The surface this binder covers is a face of β-sheet, with its adjoining loops, on the C2 domain of Xenopus tropicalis protein WWC2. Aliphatic side chains lie there among charged and polar ones. The binder is an 87-residue minibinder that meets the sheet with three helices. Every structure and binding outcome here comes from computation, and none has been measured.

Target sequence: GAAQAQLILRYDSGNSSFVIIIVKARNNLSYVQFGSRIYFRVAVLPSSNDTSCLFRTKVYPATESVLFNELFRVSISQTTLQQKTLRVDMCSVGKTHREDCLAGTQISLADFSFSNDVHTQWY

Starting binder: MTRAERSVKFVREVLEQLLEDGDPDDADTIEYLRNVLAMVEVNLERVRAGLPDRTVRAPGATDEQFAAARAAYLQLNGLPPDSNLDQ

The two are predicted to dock like this:
């Protein structure tokens, strides 16, 4: 099967912030060799600002399941957020330190709830 | 609201929702959020007592746990990773 990442997404209206937690990833060896290292690149697009909407996780050794638990925050109004797409890419750094982005998904935020509900899903 | 108060509220609300959902796949994330909450609650207690807003190690936290909680607090509040919130 395809590599998947579990995300938690929440809008914090009290702080006008969209919060993304990259929880964990599974089925990673379908795309990467054992011994290479993986990370996720996360972006809220299209950018209306500088690179403050682009994030990278730490790098971990590639196994079938990798726990990240990394939190990222974007300062953004809910109305503006609903015009955006969340881009999440799994990237690797091989033994030669080359970086390859291997798999990715786009998550439309157009229907993202205006309430402060927590959204947990595998993507 | 202070950033200490916002941080406790945010982490507590996410944690409560995950516990209510009861999904066993969330166990590692629940452990992570409990660790973050422990640190931010100590910070909030200090701020309410009139002390500076600092990242302070929660009782019993390992170096790794403290580093993770500090990183989350800085991110939640839009602060650079090298922010001087340690005493």
């Amino acid at each position: 099967g395809a590599a998947q990442a579990q995300l938690i997404l929440r809008y914090d209206s009290g702080n006008s912030s969209f919060v993304i937690i990259i929880v964990k990833a599974r089925n990673n060896l379908s795309y990467v060799q054992f011994g290479s290292r993986i990370y996720f690149r996360v972006a809220v697009l299209p950018s209306s600002n500088d690179t403050s909407c682009l994030f990278r996780t730490k790098v971990y050794p590639a196994t079938e399941s990798v726990l990240f638990n990394e939190l990222f925050r974007v300062s953004i109004s809910q109305t503006t957020l609903q015009q955006k797409t969340l881009r999440v890419d799994m990237c690797s750094v091989g033994k030669t330190h080359r970086e390859d982005c291997l798999a990715g998904t786009q998550i439309s935020l157009a229907d993202f709830s205006f309430s402060n509900d927590v959204h947990t899903q595998w993507y | 609201m202070t950033r200490a108060e916002r941080s406790v509220k945010f982490v507590r609300e996410v944690l409560e929702q995950l516990l209510e959902d009861g999904d066993p796949d969330d166990a590692d994330t629940i452990e992570y959020l409990r660790n973050v909450l422990a640190m931010v609650e100590v910070n909030l207690e200090r701020v309410r007592a009139g002390l500076p807003d600092r990242t302070v190690r929660a009782p019993g936290a390992t170096d790794e746990q403290f580093a993770a909680a500090r990183a989350a607090y800085l991110q939640l509040n839009g602060l650079p990773p090298d922010s001087n919130l340690d005493q």

Each mutant is made from the incumbent, the best design so far, and judged against it. Replacements are always in the binder, and the starting design is the first incumbent.

## Mutant 1: positions 29, 32 and 86

The replacements are T29→L, Y32→H and D86→A. On helix 2, T29 rests against target I8 and V23, and Y32 against target N69, while loop residue D86 has no lasting contact. The mutant is likely a far looser binder than the incumbent and cannot be placed reliably on the target. Crowding at 29 or a smaller ring at 32 could be responsible.

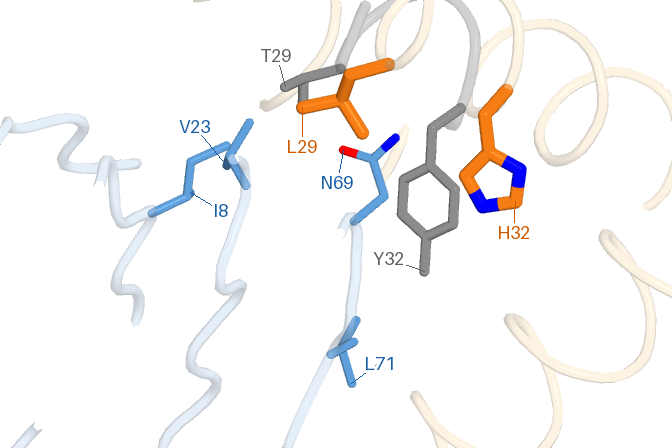
T29→L and Y32→H near target I8, V23, N69 and L71, with old side chains gray, new ones orange and target residues blue. Only one of the repeated predictions is pictured each time, with dashes for its possible hydrogen bonds; the discussion ignores those that don't recur across predictions.

## Mutant 2: position 33

L33→Y changes a helix 2 leucine that has no consistent contact with the target. Compared with the incumbent, it is predicted to reduce affinity sharply. No dependable binding arrangement emerges, and lost contacts cannot explain this. The larger, more polar tyrosine may fit poorly between the helix and the sheet, or may disturb the binder's own packing.

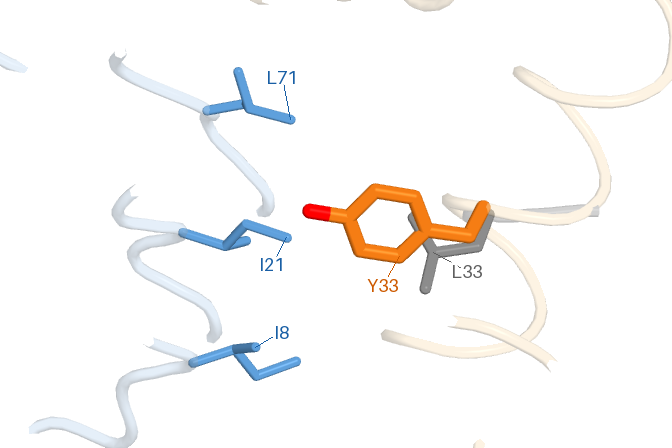
L33→Y superimposed on the incumbent's pose, with target I8, I21 and L71.

## Mutant 3: positions 13, 14 and 78

This mutant combines E13→W, V14→F and G78→Q. On helix 1, E13 forms a salt bridge with target R10 and V14 touches target V118; loop residue G78 grazes target R73. The modelled interface is plausibly much less stable.

W13 lies against target R10 and D12, F14 reaches target I8, R10, I21 and V118, and Q78 stays peripheral. Helix 2 gains hydrogen bonds, but the salt bridge goes, and binder R6, F10 and Q17 each lose an interaction. The two bulky rings may push helix 1 out of its seat.

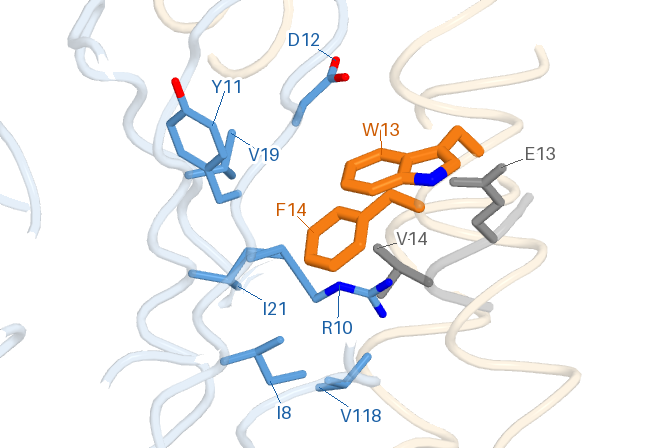
V14→F and E13→W among target I8, R10, D12, I21 and V118.

## Mutant 4: positions 6, 10 and 25

R6→F, F10→R and D25→P come together. R6 hydrogen-bonds to target N15, binder F10 covers target R10, D12 and V19, and D25 has a backbone hydrogen bond with target K24. With these replacements, the predicted complex seems far more loosely bound and has no well-defined geometry. An arginine facing target R10 could bring repulsion where there was aromatic packing, although the other two changes may also contribute.

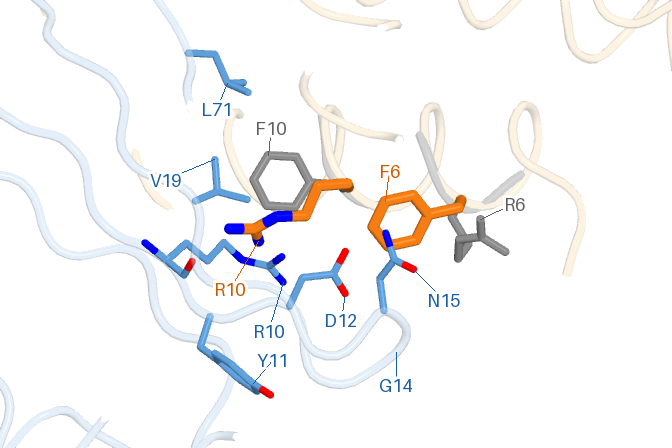
F10→R and R6→F overlaid on the incumbent's pose, with target R10, D12, N15 and V19.

## Mutant 5: positions 13, 18 and 32

Consider E13→D, L18→H and Y32→G, where E13 pairs with target R10, L18 skims target I8, V118 and T120, and Y32 leans on target N69. In prediction, the set tends to worsen binding greatly, leaving the binder's placement uncertain. Aspartate keeps the charge but shortens its reach, while glycine removes a ring and tends to loosen a helix. Any of the three changes could matter.

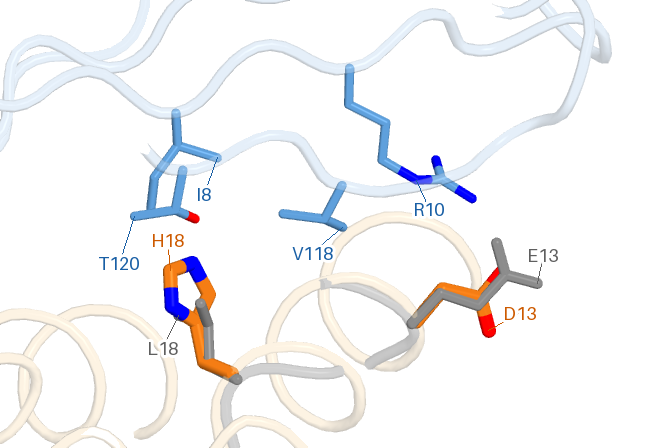
L18→H and E13→D superimposed on the incumbent's pose, with target I8, R10, V118 and T120.

## Mutant 6: positions 18, 25 and 28

L18→Q, D25→H and D28→L alter a leucine lightly touching the target, the backbone partner of target K24, and an aspartate lying on target L67. Following these replacements, the computed complex is less stable.

Q18 meets target I8 and hydrogen-bonds to target T120, L28 stays on target L67, and binder D26 gains a salt bridge with target K24. H25, however, has no persistent contact. Removing two acids near that lysine may outweigh the gains.

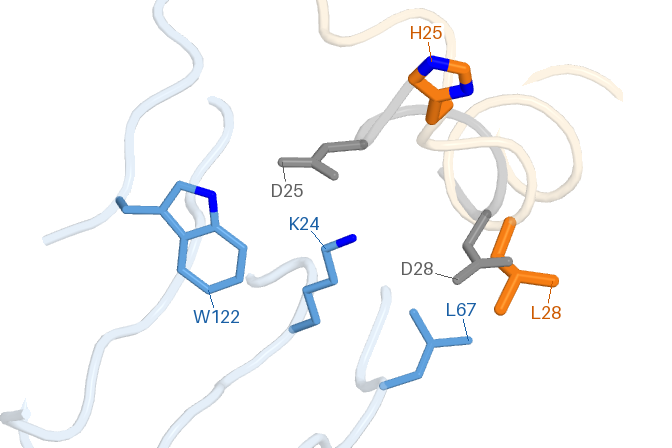
D28→L and D25→H beside target K24, L67 and W122.

## Mutant 7: position 29

T29→Q alone lengthens the side chain that sits on target I8 and V23. The binder is expected to be far looser than the incumbent, and no convincing complex forms in the model. Helix 2 probably runs too close to the sheet here for a long side chain, which would also fit the leucine in mutant 1.

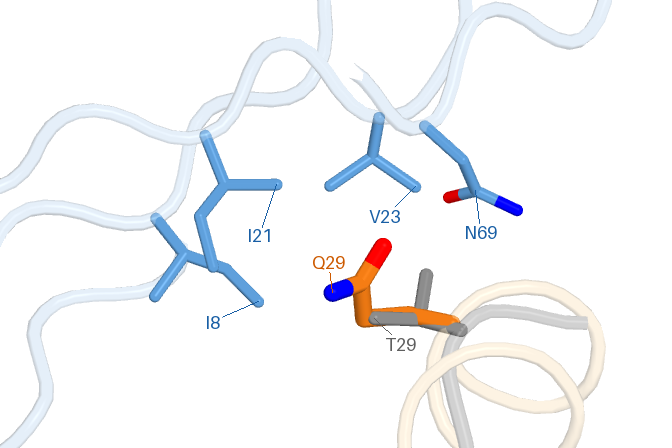
T29→Q with target I8, I21, V23 and N69.

## Mutant 8: positions 6, 17 and 76

The replacements are R6→T, Q17→D and L76→V. R6 bonds to target N15, Q17 lies against target V118, and L76 on helix 3 touches target L71. Together they are predicted to reduce affinity severely, and the new contacts cannot be assigned with confidence. All three side chains become shorter, so they may no longer reach their partners.

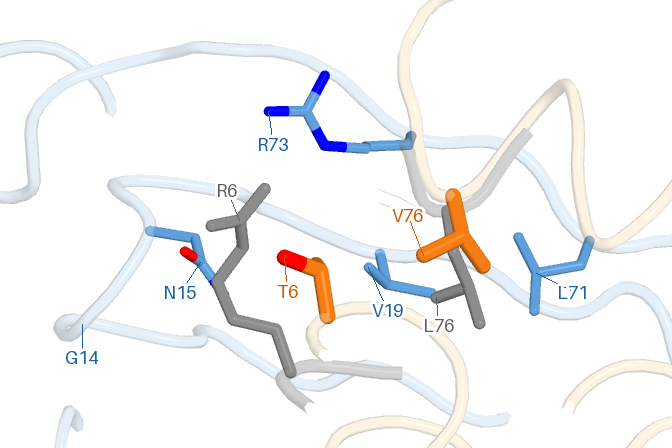
L76→V and R6→T near target N15, V19, L71 and R73.

## Mutant 9: position 25

D25→Y puts an aromatic ring on the residue that shares a backbone hydrogen bond with target K24. The predicted interface is plausibly less stable. That bond survives, and binder T29 gains one to target N69, so the contacts do not account for the decline. Loss of negative charge near the lysine is a reasonable guess, consistent with the proline and histidine tried here.

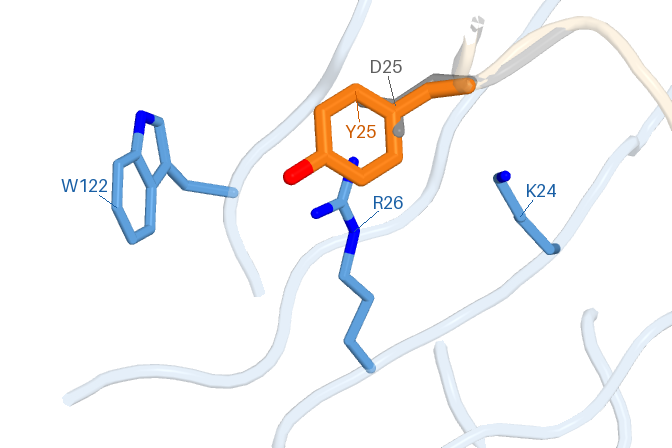
D25→Y beside target K24, R26 and W122.

## Mutant 10: positions 32, 75 and 76

Y32→L, Q75→R and L76→V change the tyrosine on target N69 and both helix 3 residues on target L71. The modelled complex seems much more loosely bound, with no settled position for the binder. Smaller side chains at 32 and 76 may cover the sheet less well, and R75 may be repelled by target R73. These effects cannot be separated here.

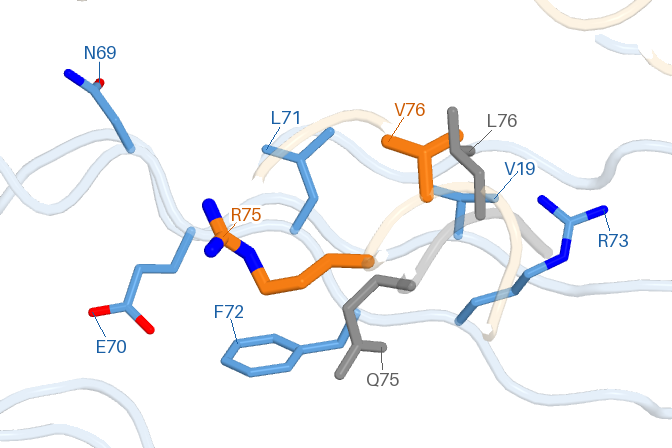
Q75→R and L76→V with target V19, N69, L71, F72 and R73.

## Mutant 11: positions 6, 29 and 78

Take R6→Q, T29→N and G78→Y, where R6 bonds to target N15, T29 sits on target I8 and V23, and G78 just reaches target R73. This combination tends to worsen predicted binding by a wide margin and yields no trustworthy pose. Asparagine may be too wide or too polar for position 29, though the other replacements could share the blame.

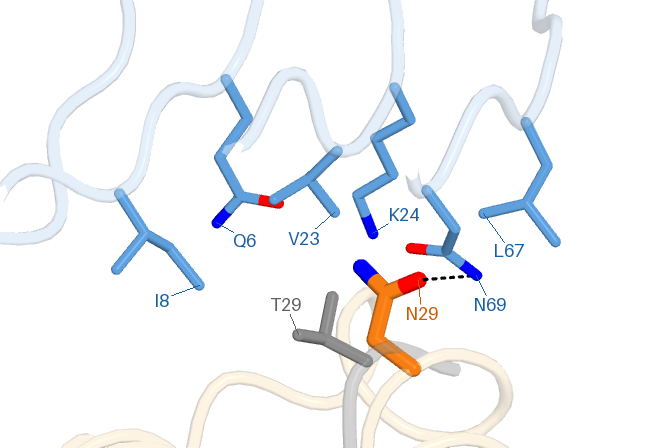
T29→N among target Q6, I8, V23 and N69.

## Mutant 12: position 76

L76→F enlarges the hydrophobic side chain resting on target L71. Following this replacement, the complex is predicted to be less stable. F76 contacts target V19 instead and makes a backbone hydrogen bond with target R73. Binder R6 loses its bond to target N15, and binder F10 its contact with target D12, suggesting that the ring nudges helix 1 aside.

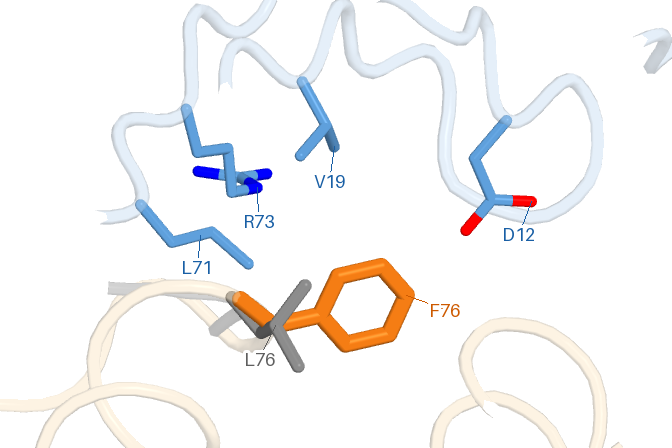
L76→F with target D12, V19, L71 and R73.

## Mutant 13: positions 9, 14 and 29

This mutant carries K9→R, V14→M and T29→S. K9 has no regular partner, V14 touches target V118, and T29 lies on target I8 and V23. The binder is likely tighter than the incumbent in prediction, and all three replacements are carried forward.

R9 forms a salt bridge with target D12, M14 spans target R10 and V118, and S29 only brushes the sheet. Binder Q17 and D25 gain contact with target D117 and W122 respectively, while R6 loses its bond to target N15. Flexible methionine may fill space that valine leaves empty without the rigid bulk of phenylalanine, and serine may let helix 2 settle. No single replacement can be credited.

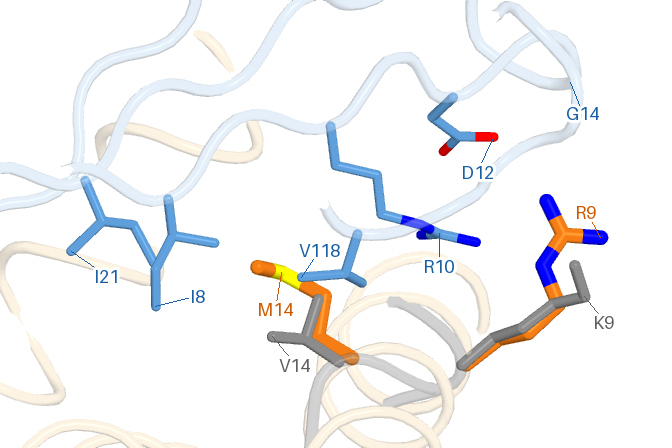
V14→M and K9→R near target R10, D12, I21 and V118.

## Mutant 14: position 13

E13→K reverses the charge of the residue paired with target R10. Compared with the new incumbent, it is predicted to reduce affinity. K13 still touches the arginine, but the salt bridge is gone and like charges are now neighbours. Alongside the tryptophan and aspartate mutants, this suggests that both the charge and the reach of glutamate matter.

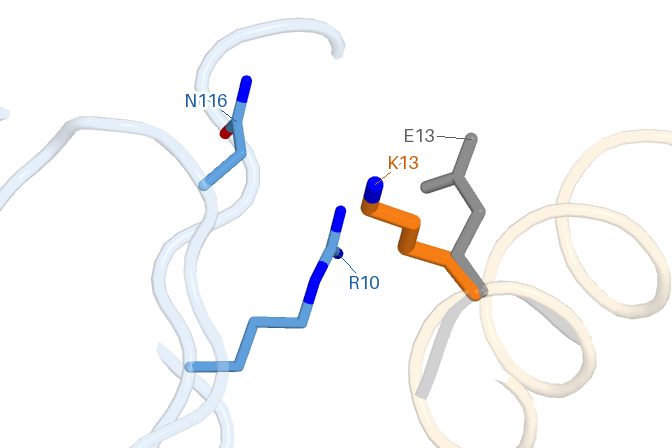
E13→K beside target R10 and N116.

## Mutant 15: position 21

D21→Q swaps a helix 1 acid with no sustained target contact for a longer, neutral amide. The modelled interface is plausibly more stable, and this mutant becomes the incumbent.

Q21 hydrogen-bonds to the backbone of target V118, and binder Q17 gains a bond to the backbone of target N116, although D25 no longer rests against target W122. Glutamine can donate a hydrogen bond where aspartate cannot, which probably helps fasten helix 1 to this loop.

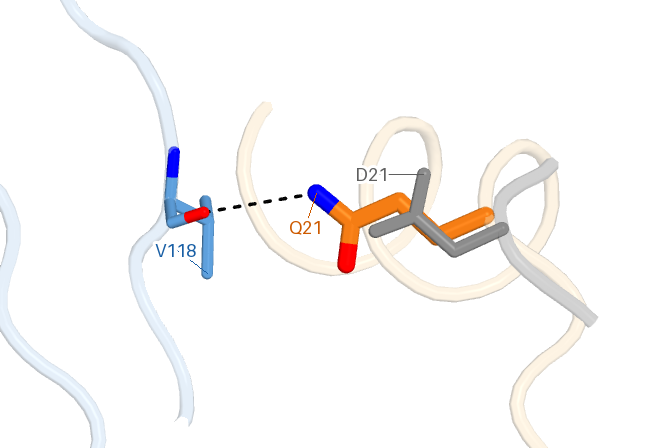
D21→Q with target V118.

## Mutant 16: position 76

L76→I changes the shape of a residue that now touches target L71 and has a backbone hydrogen bond with target R73. With this isomer, the computed complex seems far more loosely bound.

I76 keeps both interactions, and new hydrogen bonds form to target N15, R10 and Q6. However, binder M14 leaves target I21, and D25 loses its salt bridge and backbone bond with target K24. Branching next to the backbone, a feature shared with valine, may shift the whole binder at the expense of distant contacts.

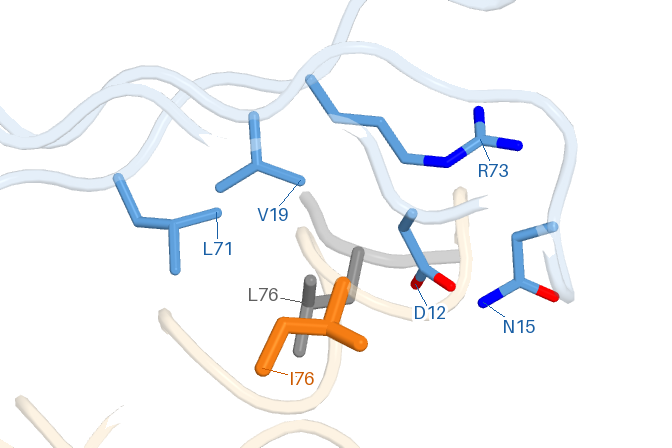
L76→I among target N15, V19, L71 and R73.

## Mutant 17: positions 14, 33 and 76

Consider M14→V, L33→Y and L76→I. In the incumbent, M14 covers target R10, I21 and V118, L33 grazes target I21, and L76 engages target L71 and R73. The set tends to worsen predicted binding greatly, and the binder finds no reliable orientation. The replacements at 33 and 76 are each very costly alone, so the result says little about valine at 14.

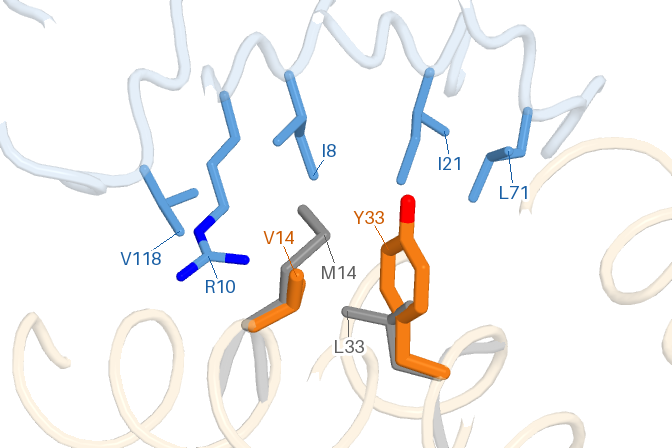
M14→V and L33→Y overlaid on the incumbent's pose, with target I8, R10, I21, L71 and V118.

## Mutant 18: positions 13, 29 and 76

E13→K, S29→T and L76→I alter the partner of target R10, the serine skimming target Q6, I8, V23 and N69, and the leucine at target L71 and R73. Following these replacements, the modelled complex is much less stable.

T29 meets target I8 and bonds to target N69, but K13 hardly reaches target R10 and I76 retains only its backbone bond. Binder L18 gains a contact, while F10, D28 and Y32 each lose one. The changes at 13 and 76, both unfavorable alone, could explain the result without any penalty from threonine.

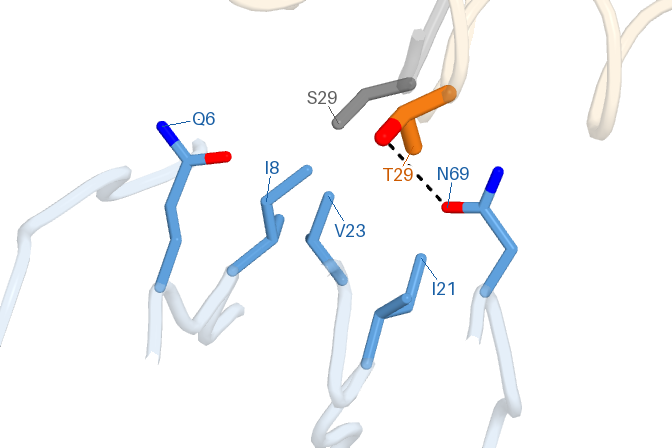
S29→T with target Q6, I8, I21, V23 and N69.

## The design and its target

The best design overall is mutant 15, carrying K9→R, V14→M, D21→Q and T29→S. It is predicted to bind far better than the start, and its interface is modelled with confidence.

Final binder: MTRAERSVRFVREMLEQLLEQGDPDDADSIEYLRNVLAMVEVNLERVRAGLPDRTVRAPGATDEQFAAARAAYLQLNGLPPDSNLDQ

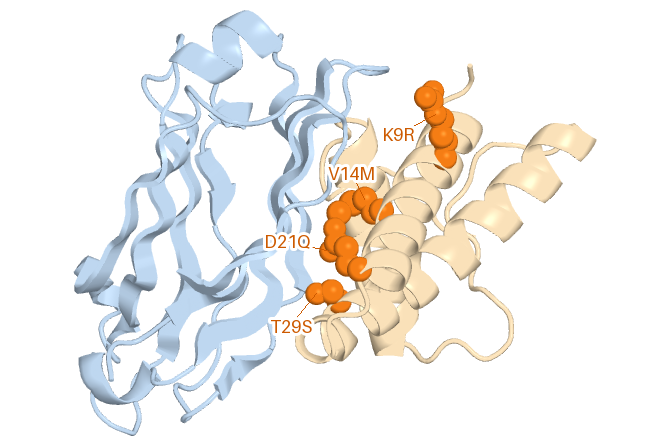
The final complex, with the target pale blue, the binder pale orange and side chains that differ from the start as orange spheres.

On helix 1, the predictions favor an aromatic F10 over target R10, D12 and V19, a glutamate at 13 to pair with target R10, and glutamines at 17 and 21 to bond with the target backbone at N116 and V118. A flexible, hydrophobic M14 across target R10, I21 and V118 is favored as part of a set with binder R9 and S29, although the R9 salt bridge is not among the final contacts.

On helix 2, they favor acids at 25 and 28 beside target K24, a small residue at 29, and tyrosine at 32 over target I21 and N69. On helix 3, they favor glutamine at 75 and leucine at 76 along the target strand from L71 to R73.

The clearest things to avoid come from single replacements: a positive charge at 13, tyrosine at 25 or 33, a long side chain at 29, and phenylalanine or even isoleucine at 76. New local contacts are not enough, since several mutants gain them while losing interactions elsewhere and are predicted to bind more weakly.